The target is sporulation protein YlmC with a PRC-barrel domain, from the Terrabacteria group.

Target sequence: MTQERSTPLVRLADTHLTLASDLDDIRGRDVVDRNGDEVGEVEDLVIDPGERRVRMLEVGSGGFLGIGEKKQLIPVDAVTGVNDVVHIETAREHVASGPEYDPDIVQEPEYAASVYDHYGYPPFWSPGYIYPGFPFYGAGPR

Starting nanobody, numbered sequentially along the chain: QVQLVESGGGLVQVGGSLRLSCVVSGSIDSIRKTGWYRQAPGKRREMVADIFYNGYTMYAGSVKGRFTISRDNAKKTSYLQMNNVKPEDTGVYYCRLVDGDEYWGQGTQVTVSS

The predicted pose of the binder on its target:
Amino acid sequence: MTQERSTPLVRLADTHLTLASDLDDIRGRDVVDRNGDEVGEVEDLVIDPGERRVRMLEVGSGGFLGIGEKKQLIPVDAVTGVNDVVHIETAREHVASGPEYDPDIVQEPEYAASVYDHYGYPPFWSPGYIYPGFPFYGAGPR
Amino acid sequence: QVQLVESGGGLVQVGGSLRLSCVVSGSIDSIRKTGWYRQAPGKRREMVADIFYNGYTMYAGSVKGRFTISRDNAKKTSYLQMNNVKPEDTGVYYCRLVDGDEYWGQGTQVTVSS
């Protein structure tokens, strides 16, 4: 039996919740990979409403890089810094190979687990999980 | 530059035990996750076990309670202890590493005989 705990994740845009700080709202910013290469744009934030934490970025490519109009979820654990763009440690090719995101499945627990597995982070419900202090402005400590 | 080398595969009798090793070499500062995947003839490659940088582990349902993943960070080595093996455990076992990119080893054959 797995020790997995599913928490319903929701898009921020589908709620009446607000972020604790306007600085936490990075929707509309471009996302660049570990090499500075364009990945996409933050279209929404996926949150854990019980703990009021942003868990993942909903990133859309808009046809960029020939990926088509795909959306991807990227765990906030991957963010290394935020300035006028969002920097992630993941290579864009690895983002592109990730599980395809459909807003209709965001609440499926197995989908969230598959995203964490793809990026190599422990799920946020795992024992000993440490929230990464999202978002960072400037170079983060990691 | 990053290379993964699996070892420890071979022939094992049903109900027996085997330990696989995966040594990571090359320029890598930390290992975010190391995992083991397997592929049986005519089947897709499937996840077996993962171990994350913080020690958290995950297992496929078919191996839980029988297999244990562990690591030695000083040796940059991941281990898969396979106990009470079954014929369906037969296949090529691949080490996988994730650190913002992904890397695979060449695989090591495990054959479970009755």

Every structure and outcome here is a computational prediction, and none has been measured in a laboratory.

## Round 1: Y56K and G100S

The binder's Tyr56, in CDR2, rests against target Ser126 and Pro127, while Gly100, in CDR3, forms a backbone hydrogen bond with target Ala91. Predicted affinity after Y56K and G100S is reduced, so the starting design remains the template, the best design so far.

The variant has no reliable modelled placement. Lysine may be a poor replacement for a ring lying against proline, but the two effects cannot be separated.

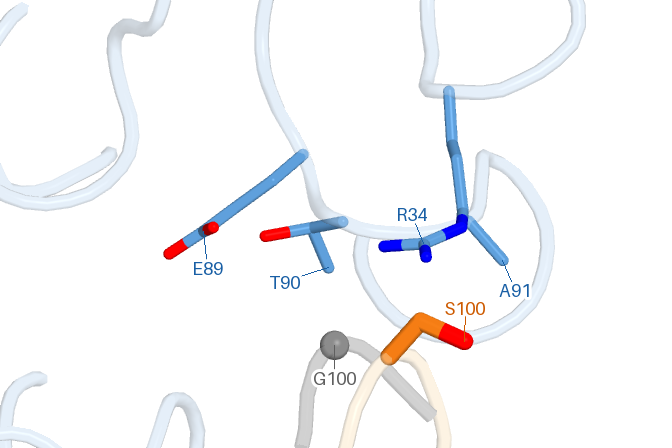
G100S near target Arg34, Glu89 and Ala91, with the old side chain gray, the new one orange and target residues blue. The close-ups each come from a single predicted structure, whose polar contacts are dashed; some don't hold up in repeat predictions, and the text doesn't count them.

## Round 2: R32K and G100F

Arg32, in the binder's CDR1, forms a salt bridge with target Glu89, lies against Gly120 and Tyr121, and hydrogen-bonds to the Tyr119 backbone. Gly100 offers only its backbone bond. Together, R32K and G100F make for a better predicted binder, and both enter the template.

Lys32 keeps the salt bridge and the Gly120 and Tyr121 contacts but loses the Tyr119 bond. Phe100 retains the Ala91 bond and settles against target Arg34 and Glu89, while binder Asp99 loses its backbone bond to Arg34. A ring covering those long side chains is a plausible benefit, though this round isolates neither substitution.

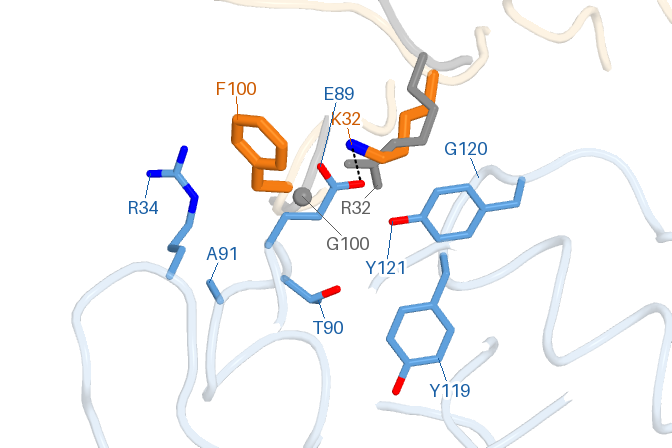
R32K and G100F with target Arg34, Glu89, Ala91 and Tyr119 to Tyr121.

## Round 3: N54S and Y56T

In CDR2, Asn54 only grazes target Pro122, Pro127 and Gly128, whereas Tyr56 lies against Pro123, Ser126 and Pro127. The calculations indicate that N54S with Y56T strongly disfavors complex formation, and the template stands.

No dependable complex emerges. Aromatic rings stack well on proline, so losing Tyr56 is a reasonable suspect, but here too it changes alongside another residue.

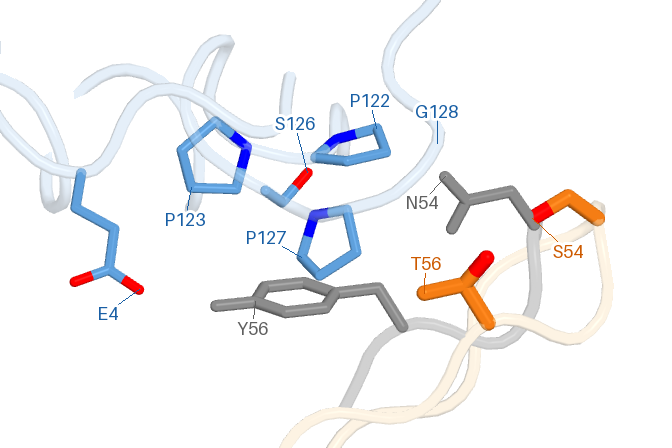
N54S and Y56T beside target Pro122, Pro123, Ser126 and Pro127.

## Round 4: D29Y

Binder Asp29 sits in CDR1, in marginal contact with target Arg34. As I read the prediction, D29Y is a loss for binding, and it is dropped.

Tyr29 makes equally little contact, so the contacts do not explain the result. A loose attraction between aspartate and arginine may have been lost.

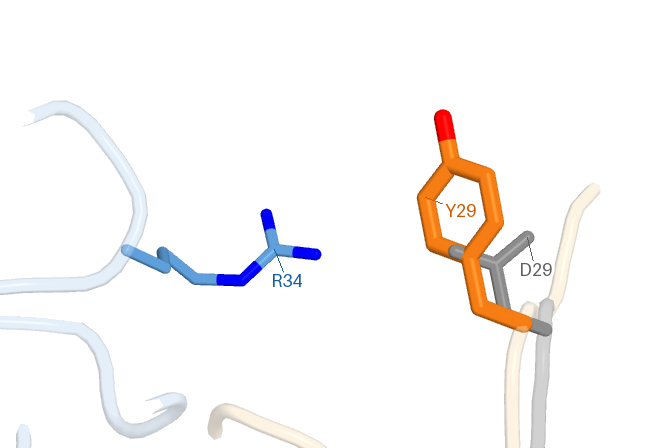
D29Y near target Arg34.

## Round 5: V98I

Val98, in the binder's CDR3, sits against target Tyr119 and Gly120. The short version for V98I: the model expects better binding, and Ile98 joins the template.

Ile98 still meets Gly120, but no new contact appears, and binder Lys33 loses some packing against target Asp117. The slightly larger hydrophobic side chain may fill the space better, although the contacts do not show this.

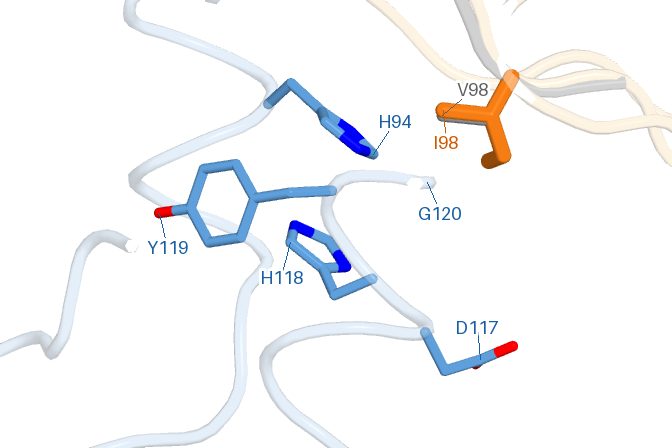
V98I beside target His94 and Asp117 to Gly120.

## Round 6: R96S

Binder Arg96, at the base of CDR3, forms a salt bridge with target Asp117. Relative to the template, R96S makes the predicted interaction weaker, so arginine stays.

Ser96 has no stable contact with the target. Binder Lys32 gains hydrogen bonds to Tyr119 and Tyr121, and Asn54 meets Pro122, but packing is lost between Lys32 and Glu89, Ile98 and Gly120, and Phe100 and Arg34. The long, positive side chain probably both complements the acidic site and helps seat its neighbors.

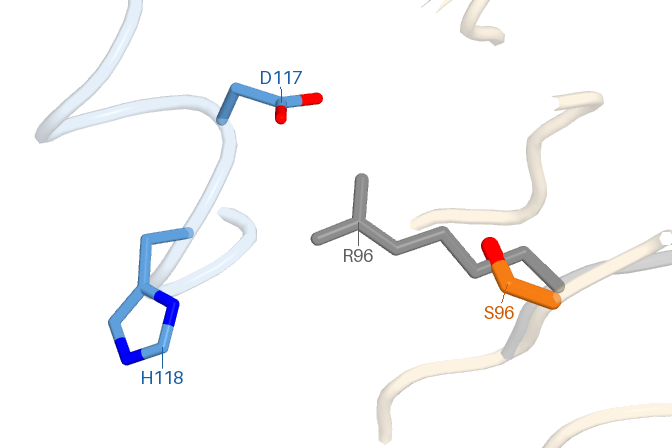
R96S near target Asp117 and His118.

## Round 7: D50S

Asp50, in the binder's CDR2, places a negative charge close to target Asp117, which is also negative. Predicted affinity after D50S is improved, and Ser50 is carried forward.

Ser50 hydrogen-bonds to Asp117, and binder Lys33 packs against that residue again. Asn54 and Tyr56 gain contact with target Pro122 and Pro123, respectively. Arg96 gives up its salt bridge and Lys32 some packing on Glu89, but exchanging repulsion for a hydrogen bond apparently outweighs these losses.

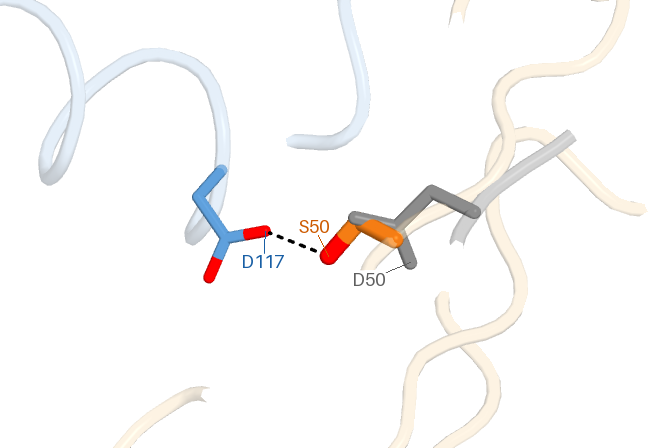
D50S next to target Asp117.

## Round 8: K32R and S50D

Binder Lys32 pairs with target Glu89 and touches Gly120 and Tyr121, while Ser50 bonds to Asp117. Against the target, K32R with S50D makes for a much worse predicted binder, and neither is kept.

Arg32 preserves the lysine's contacts, but Asp50 again puts like charges together. Although the Arg96 salt bridge returns, binder Asn54 loses Pro122, and Met58 loses Asp117 and Pro123. Given round 7, repulsion probably contributes, though arginine may share responsibility.

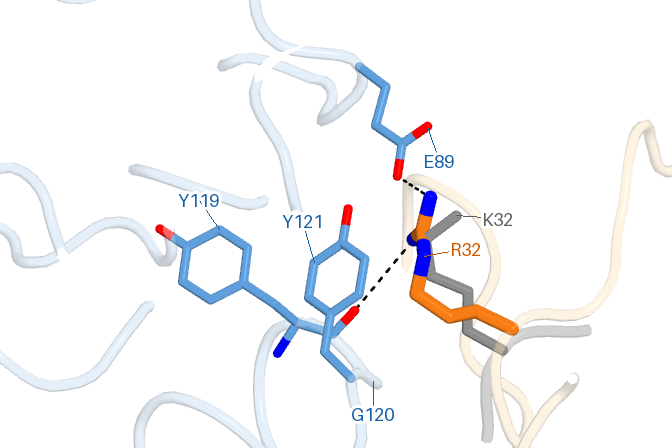
K32R with target Glu89 and Tyr119 to Tyr121.

## Round 9: N54L

In the current template, binder Asn54 rests on target Pro122. The calculations indicate that N54L strongly disfavors complex formation, so Asn54 is retained.

The model cannot place this variant with confidence. Asparagine often supports tight turns, and leucine may distort CDR2 or fit poorly here. A nonpolar neighbor such as proline does not guarantee that a more hydrophobic residue will help.

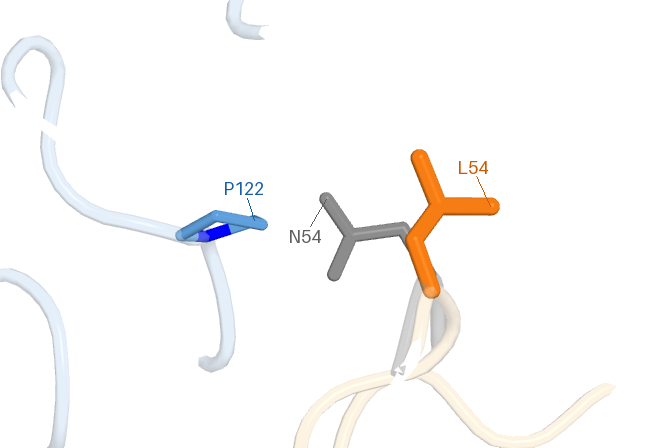
N54L beside target Pro122.

## Round 10: D29Y and F100G

Binder Asp29 now has no lasting target contact, while Phe100 covers target Arg34 and Glu89 and bonds to the Ala91 backbone. I read D29Y with F100G as a predicted loss for binding, and the template is unchanged.

Tyr29 reaches Arg34, and Gly100 keeps the backbone bond. Binder Asp99 and Asp101 gain polar contacts with Arg34, and Glu102 bonds to target His94. These gains seem not to replace the ring, though D29Y was also unfavorable alone.

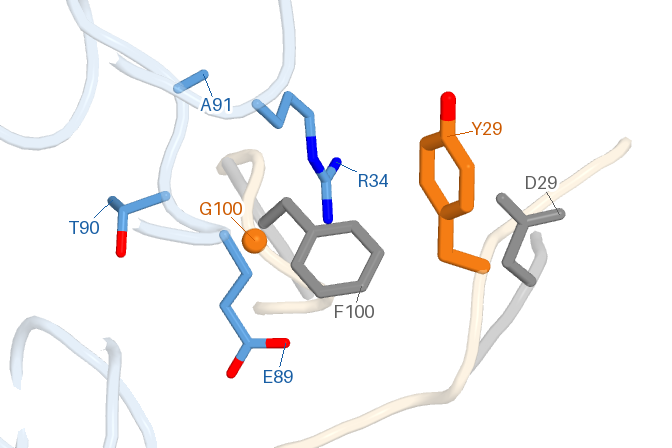
D29Y and F100G near target Arg34, Glu89 and Ala91.

## Round 11: S50D and I98A

Binder Ser50 bonds to target Asp117, and Ile98 now only brushes His94 and the stretch from Asp117 to Gly120. In short, S50D with I98A is expected to give far worse binding, and the pair is discarded.

There is no trustworthy arrangement to inspect. Renewed repulsion and a gap left by alanine are both plausible, but their shares are unknown.

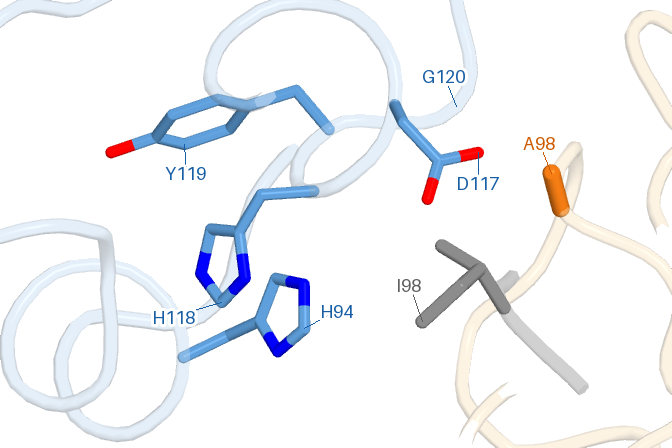
I98A near target His94 and Asp117 to Gly120.

## Round 12: K32R and F100G

Binder Lys32 and Phe100 both contact target Glu89, with Lys32 also meeting Gly120 and Tyr121, and Phe100 meeting Arg34 and Ala91. Relative to the template, K32R with F100G makes the predicted interaction neither appreciably stronger nor weaker, and the template stays.

Gly100 retains only a faint touch on Arg34. Arg32, however, keeps the salt bridge and adds hydrogen bonds to Tyr121 and the Tyr119 backbone. Among other shifts, binder Asp101 pairs with Arg34 and Tyr56 bonds to target Trp125. These polar contacts may offset the missing ring.

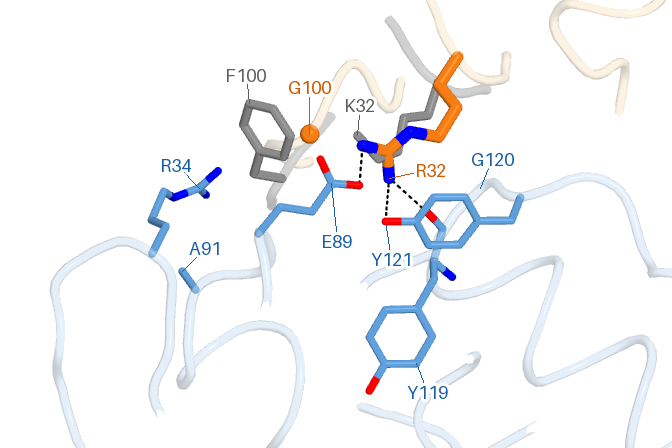
K32R and F100G with target Arg34, Glu89, Ala91 and Tyr119 to Tyr121.

## Round 13: F100G

This substitution alone removes the binder's ring from target Arg34 and Glu89. Predicted affinity after F100G is reduced, so Phe100 remains.

The Ala91 backbone bond survives, binder Asp101 pairs with Arg34, and Glu102 bonds to His94. The loss therefore points to the ring itself as useful when position 32 is lysine. Comparison with round 12 suggests that Arg32 can compensate for its absence.

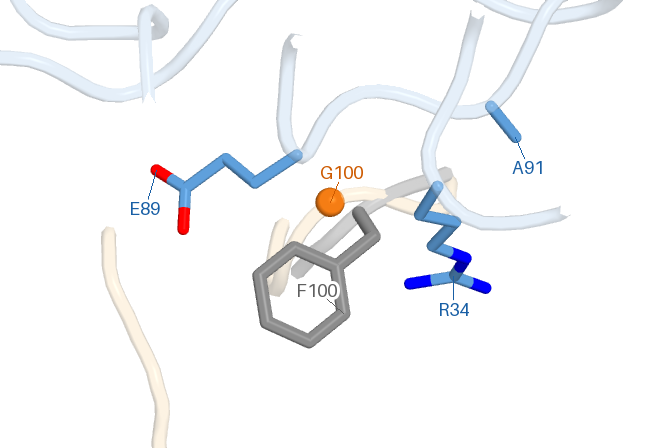
F100G beside target Arg34, Glu89 and Ala91.

## Round 14: F100D

The same binder ring, lying between target Arg34 and Glu89, now gives way to an acid. F100D makes for a worse predicted binder and is not adopted.

Asp100 forms a backbone hydrogen bond to Arg34, but loses the packing and the Ala91 bond and sits near the like-charged Glu89. With opposite charges side by side, this patch seems better served by a broad, neutral side chain.

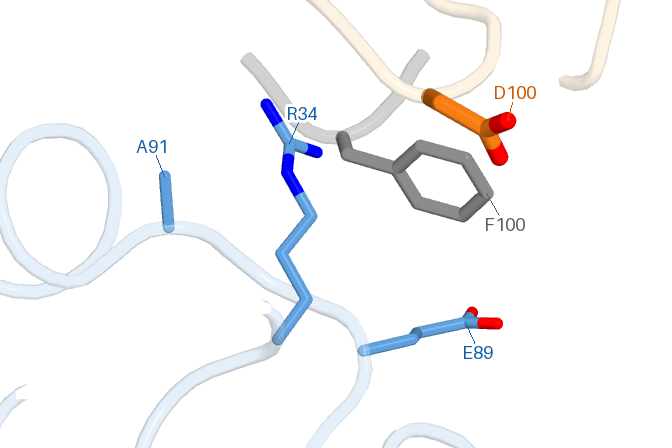
F100D beside target Arg34, Glu89 and Ala91.

## Round 15: K32N

Binder Lys32 supplies a salt bridge to target Glu89 and contact with Gly120 and Tyr121. The calculations indicate that K32N disfavors complex formation, and lysine is kept.

Asn32 makes no persistent contact. Neighboring Lys33 shifts to Glu89 and Tyr121, abandoning its salt bridge, backbone bond and packing with target Asp117. Apparently one lysine cannot serve both acidic sites.

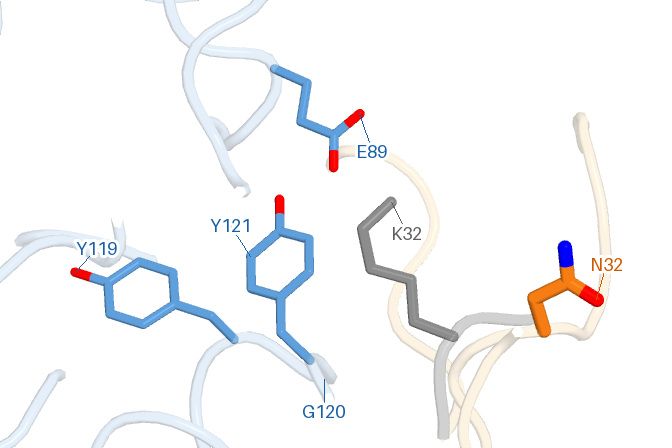
K32N near target Glu89 and Tyr119 to Tyr121.

## What the predictions favor

The best design is the template from round 7, carrying R32K, D50S, V98I and G100F. It is predicted to bind far better than the start, with moderate confidence in the modelled interface.

Final sequence: QVQLVESGGGLVQVGGSLRLSCVVSGSIDSIKKTGWYRQAPGKRREMVASIFYNGYTMYAGSVKGRFTISRDNAKKTSYLQMNNVKPEDTGVYYCRLIDFDEYWGQGTQVTVSS

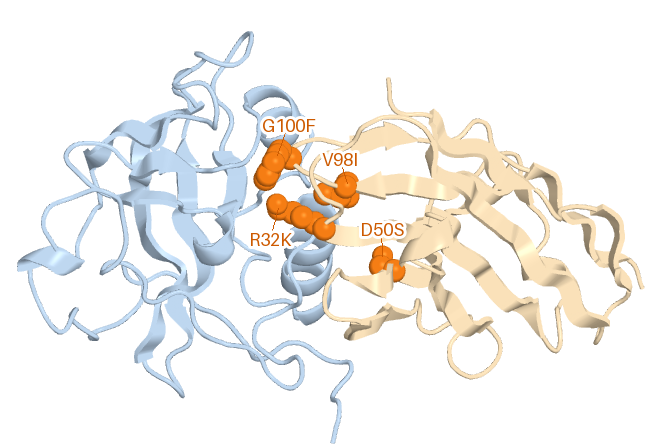
The whole final complex, with the target pale blue, the binder pale orange and side chains that differ from the start as orange spheres.

Around target Asp117, the predictions favor positive charges and hydrogen-bond donors: binder Lys33, Tyr37 and Ser50, with Arg96 bonding to neighboring His118. Target Glu89 calls for a long, positive residue at binder position 32, where the choice between lysine and arginine depends on context. Beside Lys32, phenylalanine at 100 is preferred for covering Arg34 and Glu89, and isoleucine is preferred to valine at 98.

The target's proline-rich loop is met by binder Phe52, Tyr53, Asn54, Tyr56 and Met58, although only Asn54 was tested alone. The predictions favor preserving this largely aromatic surface and keeping Asp29. They argue against acids at binder positions 50 and 100, short neutral residues at 32 and 96, and leucine at 54.